Researcher: The target is a [2Fe-2S] protein from Pseudomonadota, possibly a single domain: MPNQNPLFDAALYAGARRPLEEATSLPPQAYHDPAFYQREIDRIFMKRWNFIGHEGRLAAPGAYFAMDFAGVPIIVSRGEDGQVRAFANSCRHRGVRLVNGEGQGRAFVCPYHGWSYAGNGELRAAPGMEGTHCFDRKDNGLLPVRLEKLGPFMWVNFDPDAAPLASQLGDLPSKIESHGLDELVLTRRAEYQVKCNWKVYVENFMDYYHTPTVHKNSLARGSLSVYHRKPVALEQCDGDYLVLYAQHEGTAGLLPGKEGFAHWPGLQGRCREGSTFVHTATSALFGFTKDCVWYVKLNPTGPESIDLTVGSCFHRSTVARPDFDEKVQAYYDRWDVAVAEDNEIVEQQQLGVRSPLARPGRVSPLEAVSYAFRQRLLDALAL

The starting minibinder has 65 residues: GRVRIYDPEDGRPVLTIEYDRSDGRLTLTSVRVRRSPRARRIARAYLRSLRRRYGPRLRIRRVRR

Computed backbone of the complex, before any changes:
């Protein structure tokens, strides 16, 4: 078979497949090769549920935003009935991108020939089509994109035949339900352009191993510091997600030594005793802590680039406090500091993996969760 | 690099910063703040956070807006 792409020979990944104690990381080409990236698009991002953020971006009926997720242009809108829906951002006439950015309105009007669509996607007007045979406006609404929610958090799937979101999440909701998801209000989004492969950022988020070095001047002295050199036991996850749990006092939402808001009184079990850090397929990262929840949405824009969004969520009762605007700044500072430090190191990693001299590295017992991520990734890619 | 901070009230950016990072310094090459009292307050809070983090390592080049 002399013409097969050697990058898709499963033998190349045998080192990454060895037991944790004997494993290597992925071949460096997995982090920058365009053909590898395209296989991820085809088998992961086009087939699985992709997290797109908190529905609070759509505050009122008629609100909408456009985004390209993994290169797919979509519109997300809240209809007059209060329901959130997603559509292909492509006019049914000649494919013109209908909307950019965010806005409010009753209709999407194509700037080319004036076809217009209601917020629910139905074609409202198509000027000049009166003489066209076999044209029915009911057949020419915007193409729907599957959208489902967990609490206020939205996922889309580009496969019209996709199984429900619940089958992908599995038992994840049972592990975080006491965090009061329906009470979470999105209070801030911070969006970054980051020059790294999306997997680099997942692996960064899902270990404590980097904290004493990368975060030495920020997170390293907090109550989570006991985990910097403690091997992580893999948790049973009956769904396409991974958990990094840490028992600690206080909140993971603040830099060490800062006072925070009251903990959510609905917390139960281990959610009251620590924080749950999650990677969920495809490229979503969450921090569930005692007084807030944040997400990191990784939108791959190429083999070596992502748009990264940090969404900050607080319970409605916390947001209602008279001192919320003042006290919340310490939480934003924590995220801004940690993200800036992480963005810097992941961009340096990206430069390094491009070297023709780069080799797979060995895996520490401290990296069990990122190791598990690579197993699931390789399974999805049939490697 | 670029960062955008969004106000959830209307979903539009209140602060857009373009920057270069070199030798532990952060150089802001463009700073755009939406013109409203609320957006200015949010932007001031973020810029104060940058000043606290970088101190003398924060540089601002001449911006055209």
């Amino acid at each position: 078979m002399p013409n097969q792409n050697p990058l898709f020979d499963a033998a190349l990944y045998a080192g990454a497949r060895r037991p944790l104690e004997e494993a290597t990381s992925l071949p460096p080409q997995a982090y920058h090769d365009p053909a590898f990236y395209q296989r991820e698009i085809d088998r992961i991002f086009m087939k699985r549920w992709n997290f797109i953020g908190h529905e609070g971006r759509l505050a009122a009926p008629g609100a909408y935003f456009a985004m390209d997720f993994a290169g797919v242009p979509i519109i997300v809108s809240r209809g007059e009935d209060g329901q959130v829906r997603a559509f292909a951002n492509s006019c049914r006439h000649r494919g013109v991108r209908l909307v950019n950015g965010e806005g409010q309105g009753r209709a999407f009007v194509c700037p080319y020939h004036g076809w217009s669509y209601a917020g629910n996607g139905e074609l409202r007007a198509a000027p000049g089509m009166e003489g066209t045979h076999c044209f029915d406006r009911k057949d020419n609404g915007l193409l729907p994109v599957r959208l489902e929610k967990l609490g206020p958090f939205m996922w889309v799937n580009f496969d019209p035949d996709a199984a429900p979101l619940a089958s992908q999440l599995g038992d994840l909701p049972s592990k975080i339900e006491s965090h009061g998801l329906d009470e979470l209000v999105l209070t801030r989004r911070a969006e970054y352009q980051v020059k790294c492969n999306w997997k680099v950022y997942v692996e960064n988020f899902m270990d404590y191993y980097h904290t004493p070095t990368v975060h030495k001047n920020s997170l390293a002295r907090g109550s989570l510091s006991v985990y910097h050199r403690k091997p992580v036991a893999l948790e049973q996850c009956d769904g396409d997600y991974l958990v990094l749990y840490a028992q600690h006092e206080g909140t993971a939402g603040l830099l060490p030594g800062k006072e925070g808001f009251a903990h959510w009184p609905g917390l139960q079990g281990r959610c009251r005793e620590g924080s749950t850090f999650v990677h969920t397929a495809t490229s979503a990262l969450f921090g569930f802590t005692k007084d807030c929840v944040w997400y990191v949405k990784l939108n791959p824009t190429g083999p070596e680039s992502i748009d990264l969004t940090v969404g900050s969520c607080f319970h409605r009762s916390t947001v209602a406090r008279p001192d919320f605007d003042e006290k919340v700044q310490a939480y934003y500072d924590r995220w801004d500091v940690a993200v800036a430090e992480d963005n810097e190191i992941v961009e340096q990693q990206q430069l390094g993996v491009r070297s023709p001299l780069a080799r797979p590295g060995r895996v520490s017992p401290l990296e069990a969760v990122s190791y598990a991520f690579r197993q699931r990734l390789l399974d999805a890619l049939a490697l | 690099g670029r960062v955008r901070i969004y106000d959830p009230e209307d979903g539009r950016p209140v602060l857009t910063i373009e920057y270069d990072r070199s030798d532990g310094r952060l150089t802001l090459t463009s700073v755009r703040v939406r013109r409203s009292p609320r957006a200015r307050r949010i932007a001031r809070a973020y810029l104060r956070s940058l000043r606290r983090r970088y101190g003398p390592r924060l540089r601002i080049r001449r911006v055209r807006r």

Where does it sit?

Modeller: Its first strand pairs with the target's Arg189 to Gln193, and its helix meets an acidic target helix carrying Asp333 and Asp336. None of these binders has been made or tested; structures and binding effects are all predictions.

Researcher: Binder loop residue Gly11 grazes the target's Glu102 and Arg189. Does G11Y leave binding unchanged?

Modeller: No, predicted binding goes down. Tyrosine rests against the target's Glu102 and Gly103, but the loop may need glycine's flexibility. Gly11 stays.

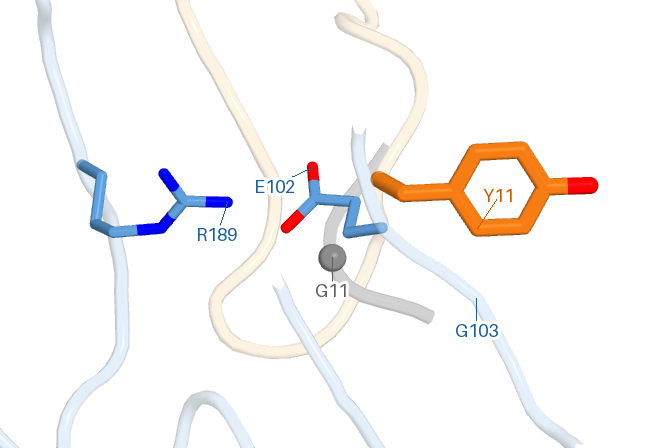
G11Y near target Glu102, Gly103 and Arg189, with the old residue gray, the new orange and the target blue. In every panel, a dashed line is a polar contact in that particular model; only those that persist from model to model count as bonds in the text.

Researcher: Val3, on the binder's first strand, touches target Tyr192. Does V3I hurt binding?

Modeller: No, modelled binding is essentially unchanged. Isoleucine meets the same ring, suggesting room for one more carbon. Val3 stays.

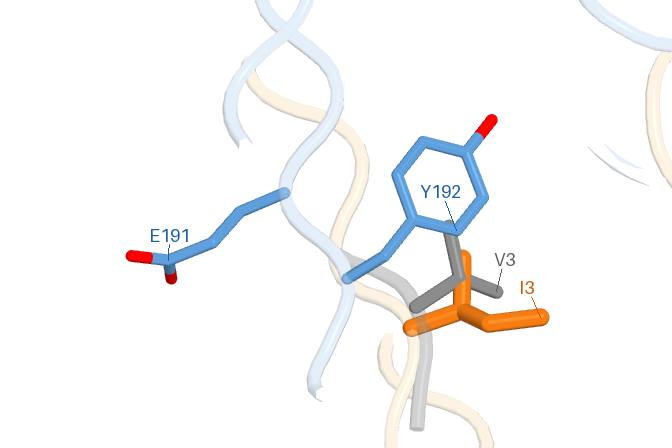
V3I beside target Glu191 and Tyr192.

Researcher: The binder's helical Arg52 forms a salt bridge with target Asp333. Does R52N make a weaker binder?

Modeller: No, predicted binding holds. Asparagine makes no lasting target contact, so that bridge seems dispensable. The mutation is not kept.

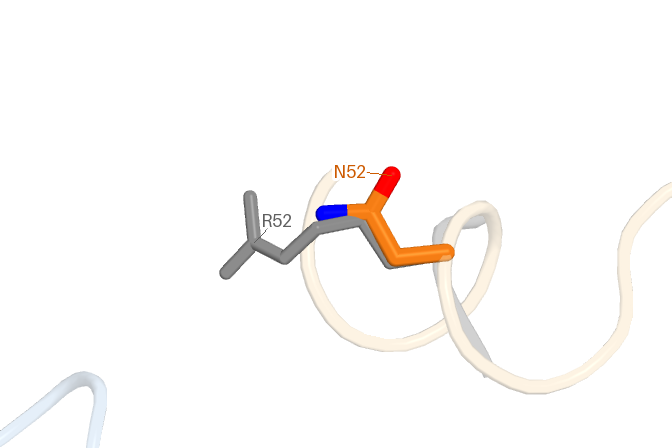
R52N, with the old binder overlaid on the new pose.

Researcher: Binder strand residue Tyr6 contacts target Arg189 and hydrogen-bonds to Glu191, while the binder's helical Ala45 brushes target Gln329. Do Y6D and A45H together leave binding unchanged?

Modeller: No, computed binding falls, and both are dropped. Asp6 keeps the backbone pairing and bridges to target Arg189, but sits near the negative Glu191. His45 hydrogen-bonds to target Asp333. Repulsion and lost ring packing could explain it, though neither mutation is isolated.

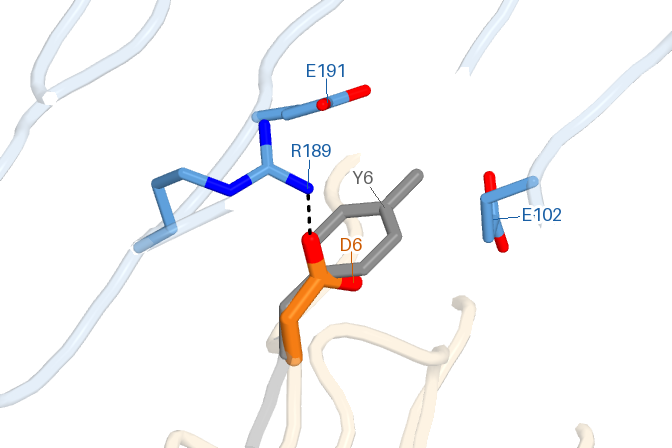
Y6D among target Glu102, Arg189 and Glu191.

Researcher: Binder strand residue Ile5 lies against target Arg188 and Ala190. Does I5V hurt?

Modeller: Yes, it hurts predicted binding. Valine reaches only Arg188, so isoleucine's extra carbon probably fills useful space. Ile5 stays.

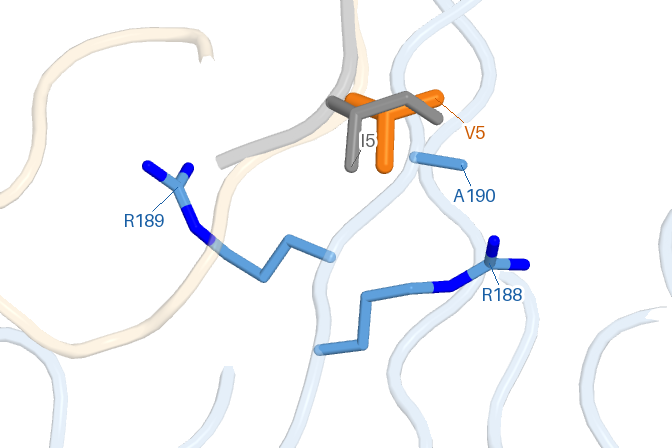
I5V beside target Arg188, Arg189 and Ala190.

Researcher: Ser49, on the binder's helix, hydrogen-bonds to target Asp333. Does S49I make a weaker binder?

Modeller: No, a stronger one is predicted, and it becomes the working design. Isoleucine covers the target's Asp333, Asp336 and Val337. That broader packing may, in this setting, outweigh the salt bridges lost by binder Arg21 and Arg52.

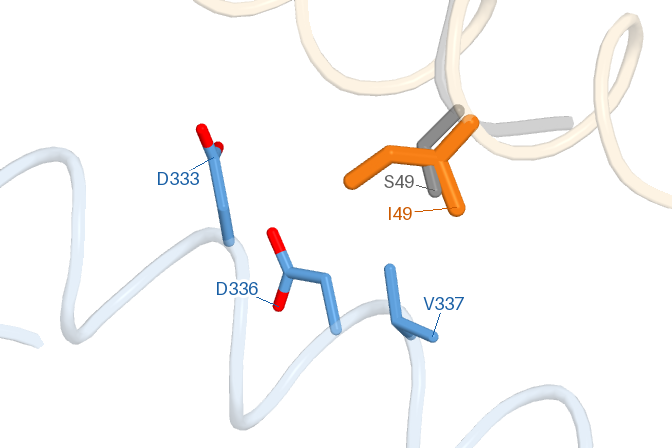
S49I near target Asp333, Asp336 and Val337, with the old binder overlaid on the new pose.

Researcher: The binder's helical Arg53 bridges to target Glu341 and Glu344. Does R53H leave binding unchanged?

Modeller: No, modelled binding goes up, and the working design takes it. Histidine sits against target Ala340 and Glu341 and hydrogen-bonds to Glu344, which also gains a bridge from binder Arg57. A compact ring may fit here better than a long charged chain.

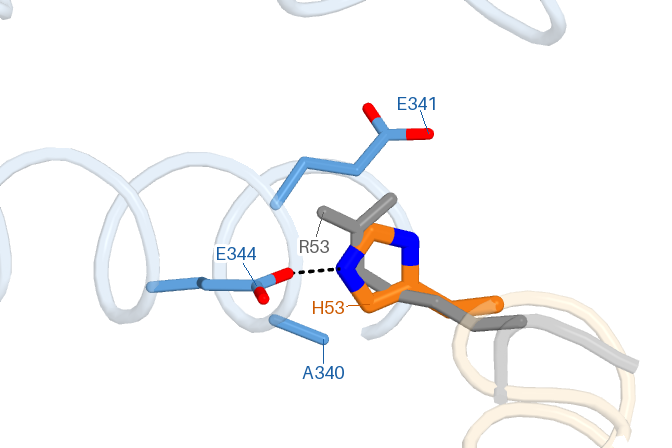
R53H beside target Ala340, Glu341 and Glu344.

Researcher: Back at binder Val3, against target Tyr192, does V3Y hurt?

Modeller: Yes, predicted binding suffers badly, so valine stays. Tyrosine still meets Tyr192, but binder His53 loses target Ala340. The bulky ring may shift how the binder sits.

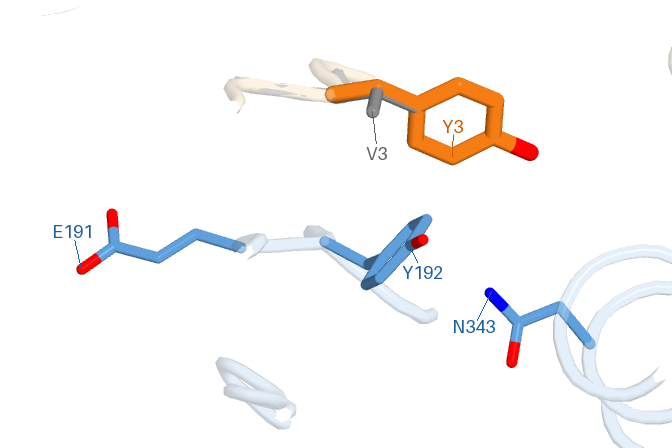
V3Y near target Glu191, Tyr192 and Asn343.

Researcher: Binder His53 touches target Ala340 and Glu341 and hydrogen-bonds to Glu344. Does H53F weaken binding?

Modeller: No, computed binding is about the same. Phenylalanine touches those same residues without the hydrogen bond, suggesting that ring packing matters more. His53 stays.

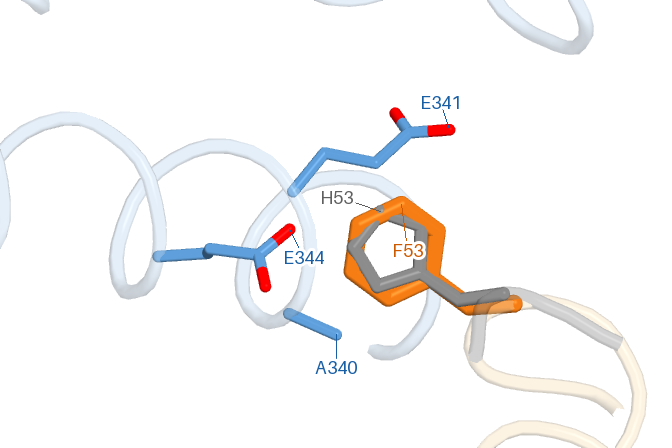
H53F against target Ala340, Glu341 and Glu344.

Researcher: Does V3K, replacing the binder valine beside target Tyr192, leave binding unchanged?

Modeller: No, predicted binding drops steeply, and the mutation is discarded. Lysine hydrogen-bonds to target Tyr192 and bridges to Asp336, but approaches the positive Arg188, while binder Tyr19, Arg21 and Ile49 lose contacts. A long charged chain probably suits this spot poorly.

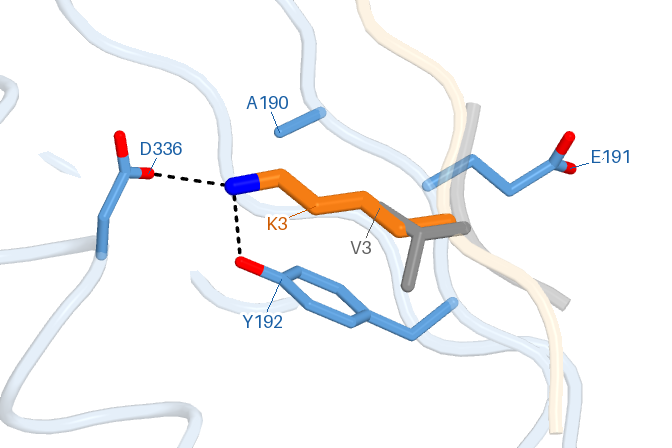
V3K among target Ala190, Glu191, Tyr192 and Asp336.

Researcher: The binder's loop Pro8 touches target Thr187, and its helical Phe46 position, currently tyrosine, touches target Asp336. Does a step combining P8R and Y46F hurt?

Modeller: No, it helps predicted binding, and both join the working design. Arg8 pairs its backbone with target Thr187, leans on Phe324 and bridges to Asp325. Phe46 contacts target Tyr192 as well as Asp336. Binder Arg38 and Arg48 gain bridges to target Asp325 and Asp333, respectively. Replacing proline frees a backbone NH and may extend the strand pairing, but neither mutation can be credited alone.

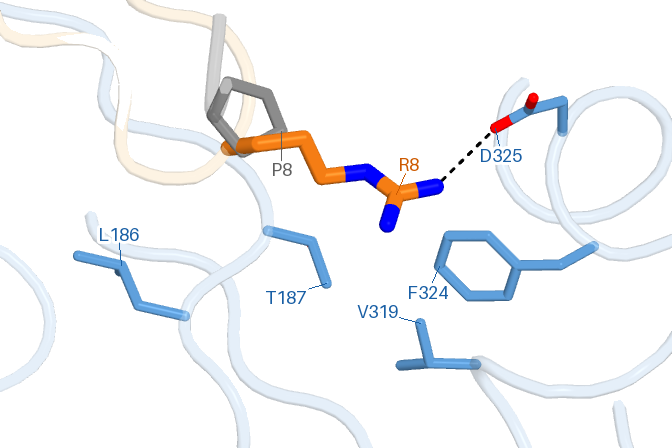
P8R near target Leu186, Thr187, Val319, Phe324 and Asp325.

Researcher: The binder's helical Arg48 now bridges to target Asp333. Does R48K make a weaker binder?

Modeller: No, modelled binding holds. Lysine finds no stable partner, so this bridge probably adds little. Arg48 stays.

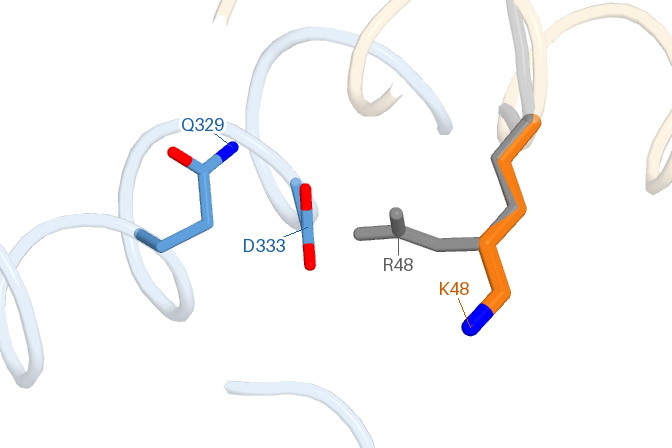
R48K near target Gln329 and Asp333.

Researcher: Binder Ile49 covers target Asp333, Asp336 and Val337. Does I49Y leave binding unchanged?

Modeller: No, predicted binding goes down, so isoleucine stays. Tyrosine touches target Val337 and hydrogen-bonds to Asp336's backbone, but binder Phe46 loses target Tyr192, and binder Tyr19 and Arg21 also lose contacts. The ring may be too bulky.

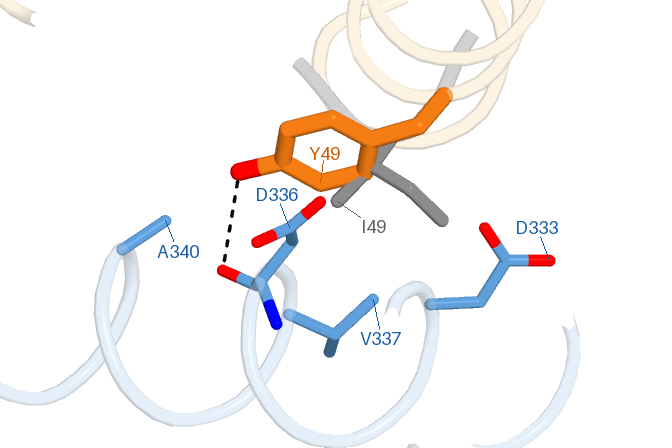
I49Y beside target Asp333, Asp336, Val337 and Ala340.

Researcher: Does I49S, returning that same isoleucine to serine, hurt?

Modeller: No, computed binding is essentially unchanged. Serine touches only target Asp336. The contacts don't explain why isoleucine's earlier advantage disappears; perhaps the intervening mutations make it less important. The working design keeps Ile49.

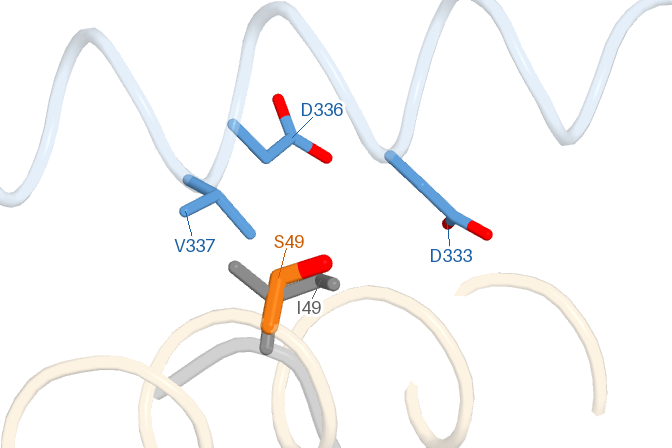
I49S beside target Asp333, Asp336 and Val337.

Researcher: Binder loop residue Glu9 skims the target's Gly56 and Ala59. Does E9L weaken binding?

Modeller: No, predicted binding is about the same. Leucine settles against target Gly56 and Leu186, perhaps too peripherally to matter. Glu9 stays.

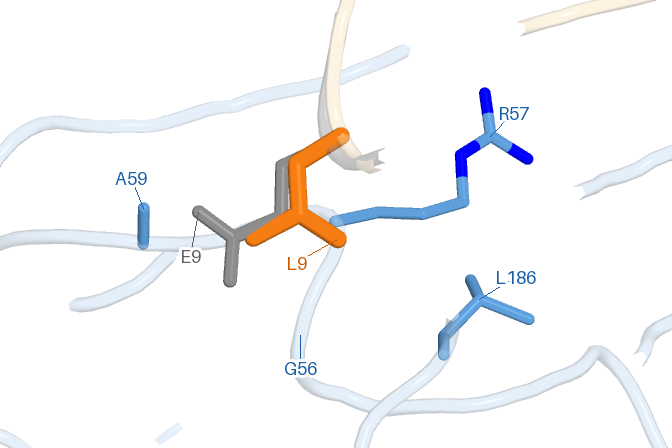
E9L near target Gly56, Arg57, Ala59 and Leu186.

Researcher: Binder strand residue Arg4 pairs its backbone with target Glu191. Does R4N leave binding unchanged?

Modeller: Yes, essentially unchanged in the prediction. Asparagine keeps that backbone bond, which probably matters more than the side chain. Arg4 stays.

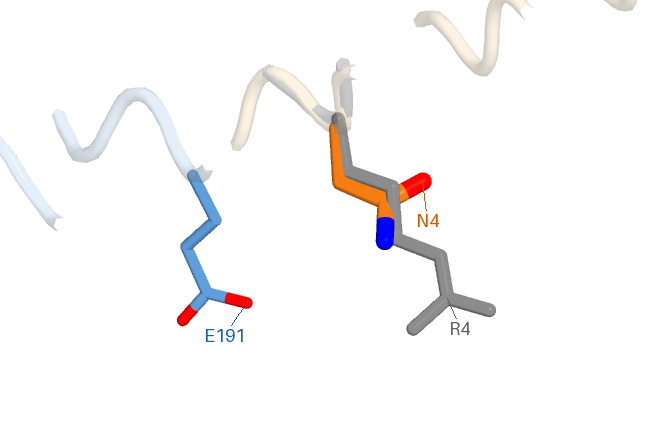
R4N beside target Glu191.

Researcher: Which design comes out best?

Modeller: The one carrying P8R, Y46F, S49I and R53H. Its interface is confidently modelled, and it is predicted to bind far better than the start.

Its sequence is: GRVRIYDREDGRPVLTIEYDRSDGRLTLTSVRVRRSPRARRIARAFLRILRRHYGPRLRIRRVRR

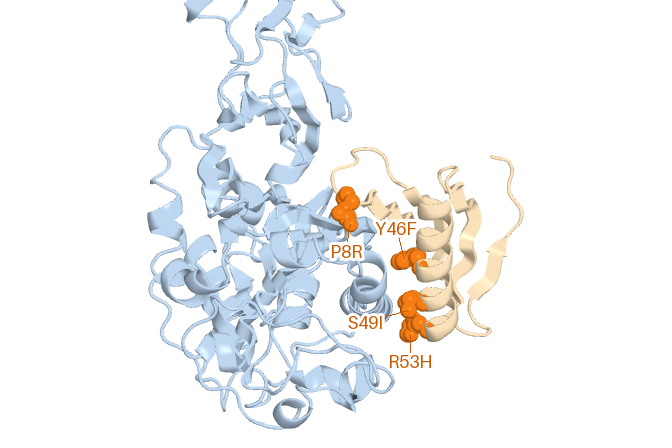
The final complex, with the target pale blue, the binder pale orange and side chains changed from the start as orange spheres.

Researcher: What does this target want from a binder?

Modeller: The predictions favor a binder strand paired along the target's Thr187 to Gln193. Binder position 3 wants valine or isoleucine against target Tyr192, and position 5 prefers isoleucine to valine. Binder Tyr6 and the Arg8 and Phe46 combination are also favored, though that evidence comes from paired mutations.

On the binder's helix, they favor histidine or phenylalanine at 53, against target Ala340 and Glu341. Isoleucine suits 49, although serine does about as well in the final setting. The salt bridges from binder positions 48 and 52 each appear dispensable.

They disfavor tyrosine or lysine at binder position 3 most strongly, then tyrosine at 11 or 49, and possibly an acid beside target Glu191. Even on this acidic surface, side-chain fit seems to count for more than an added salt bridge.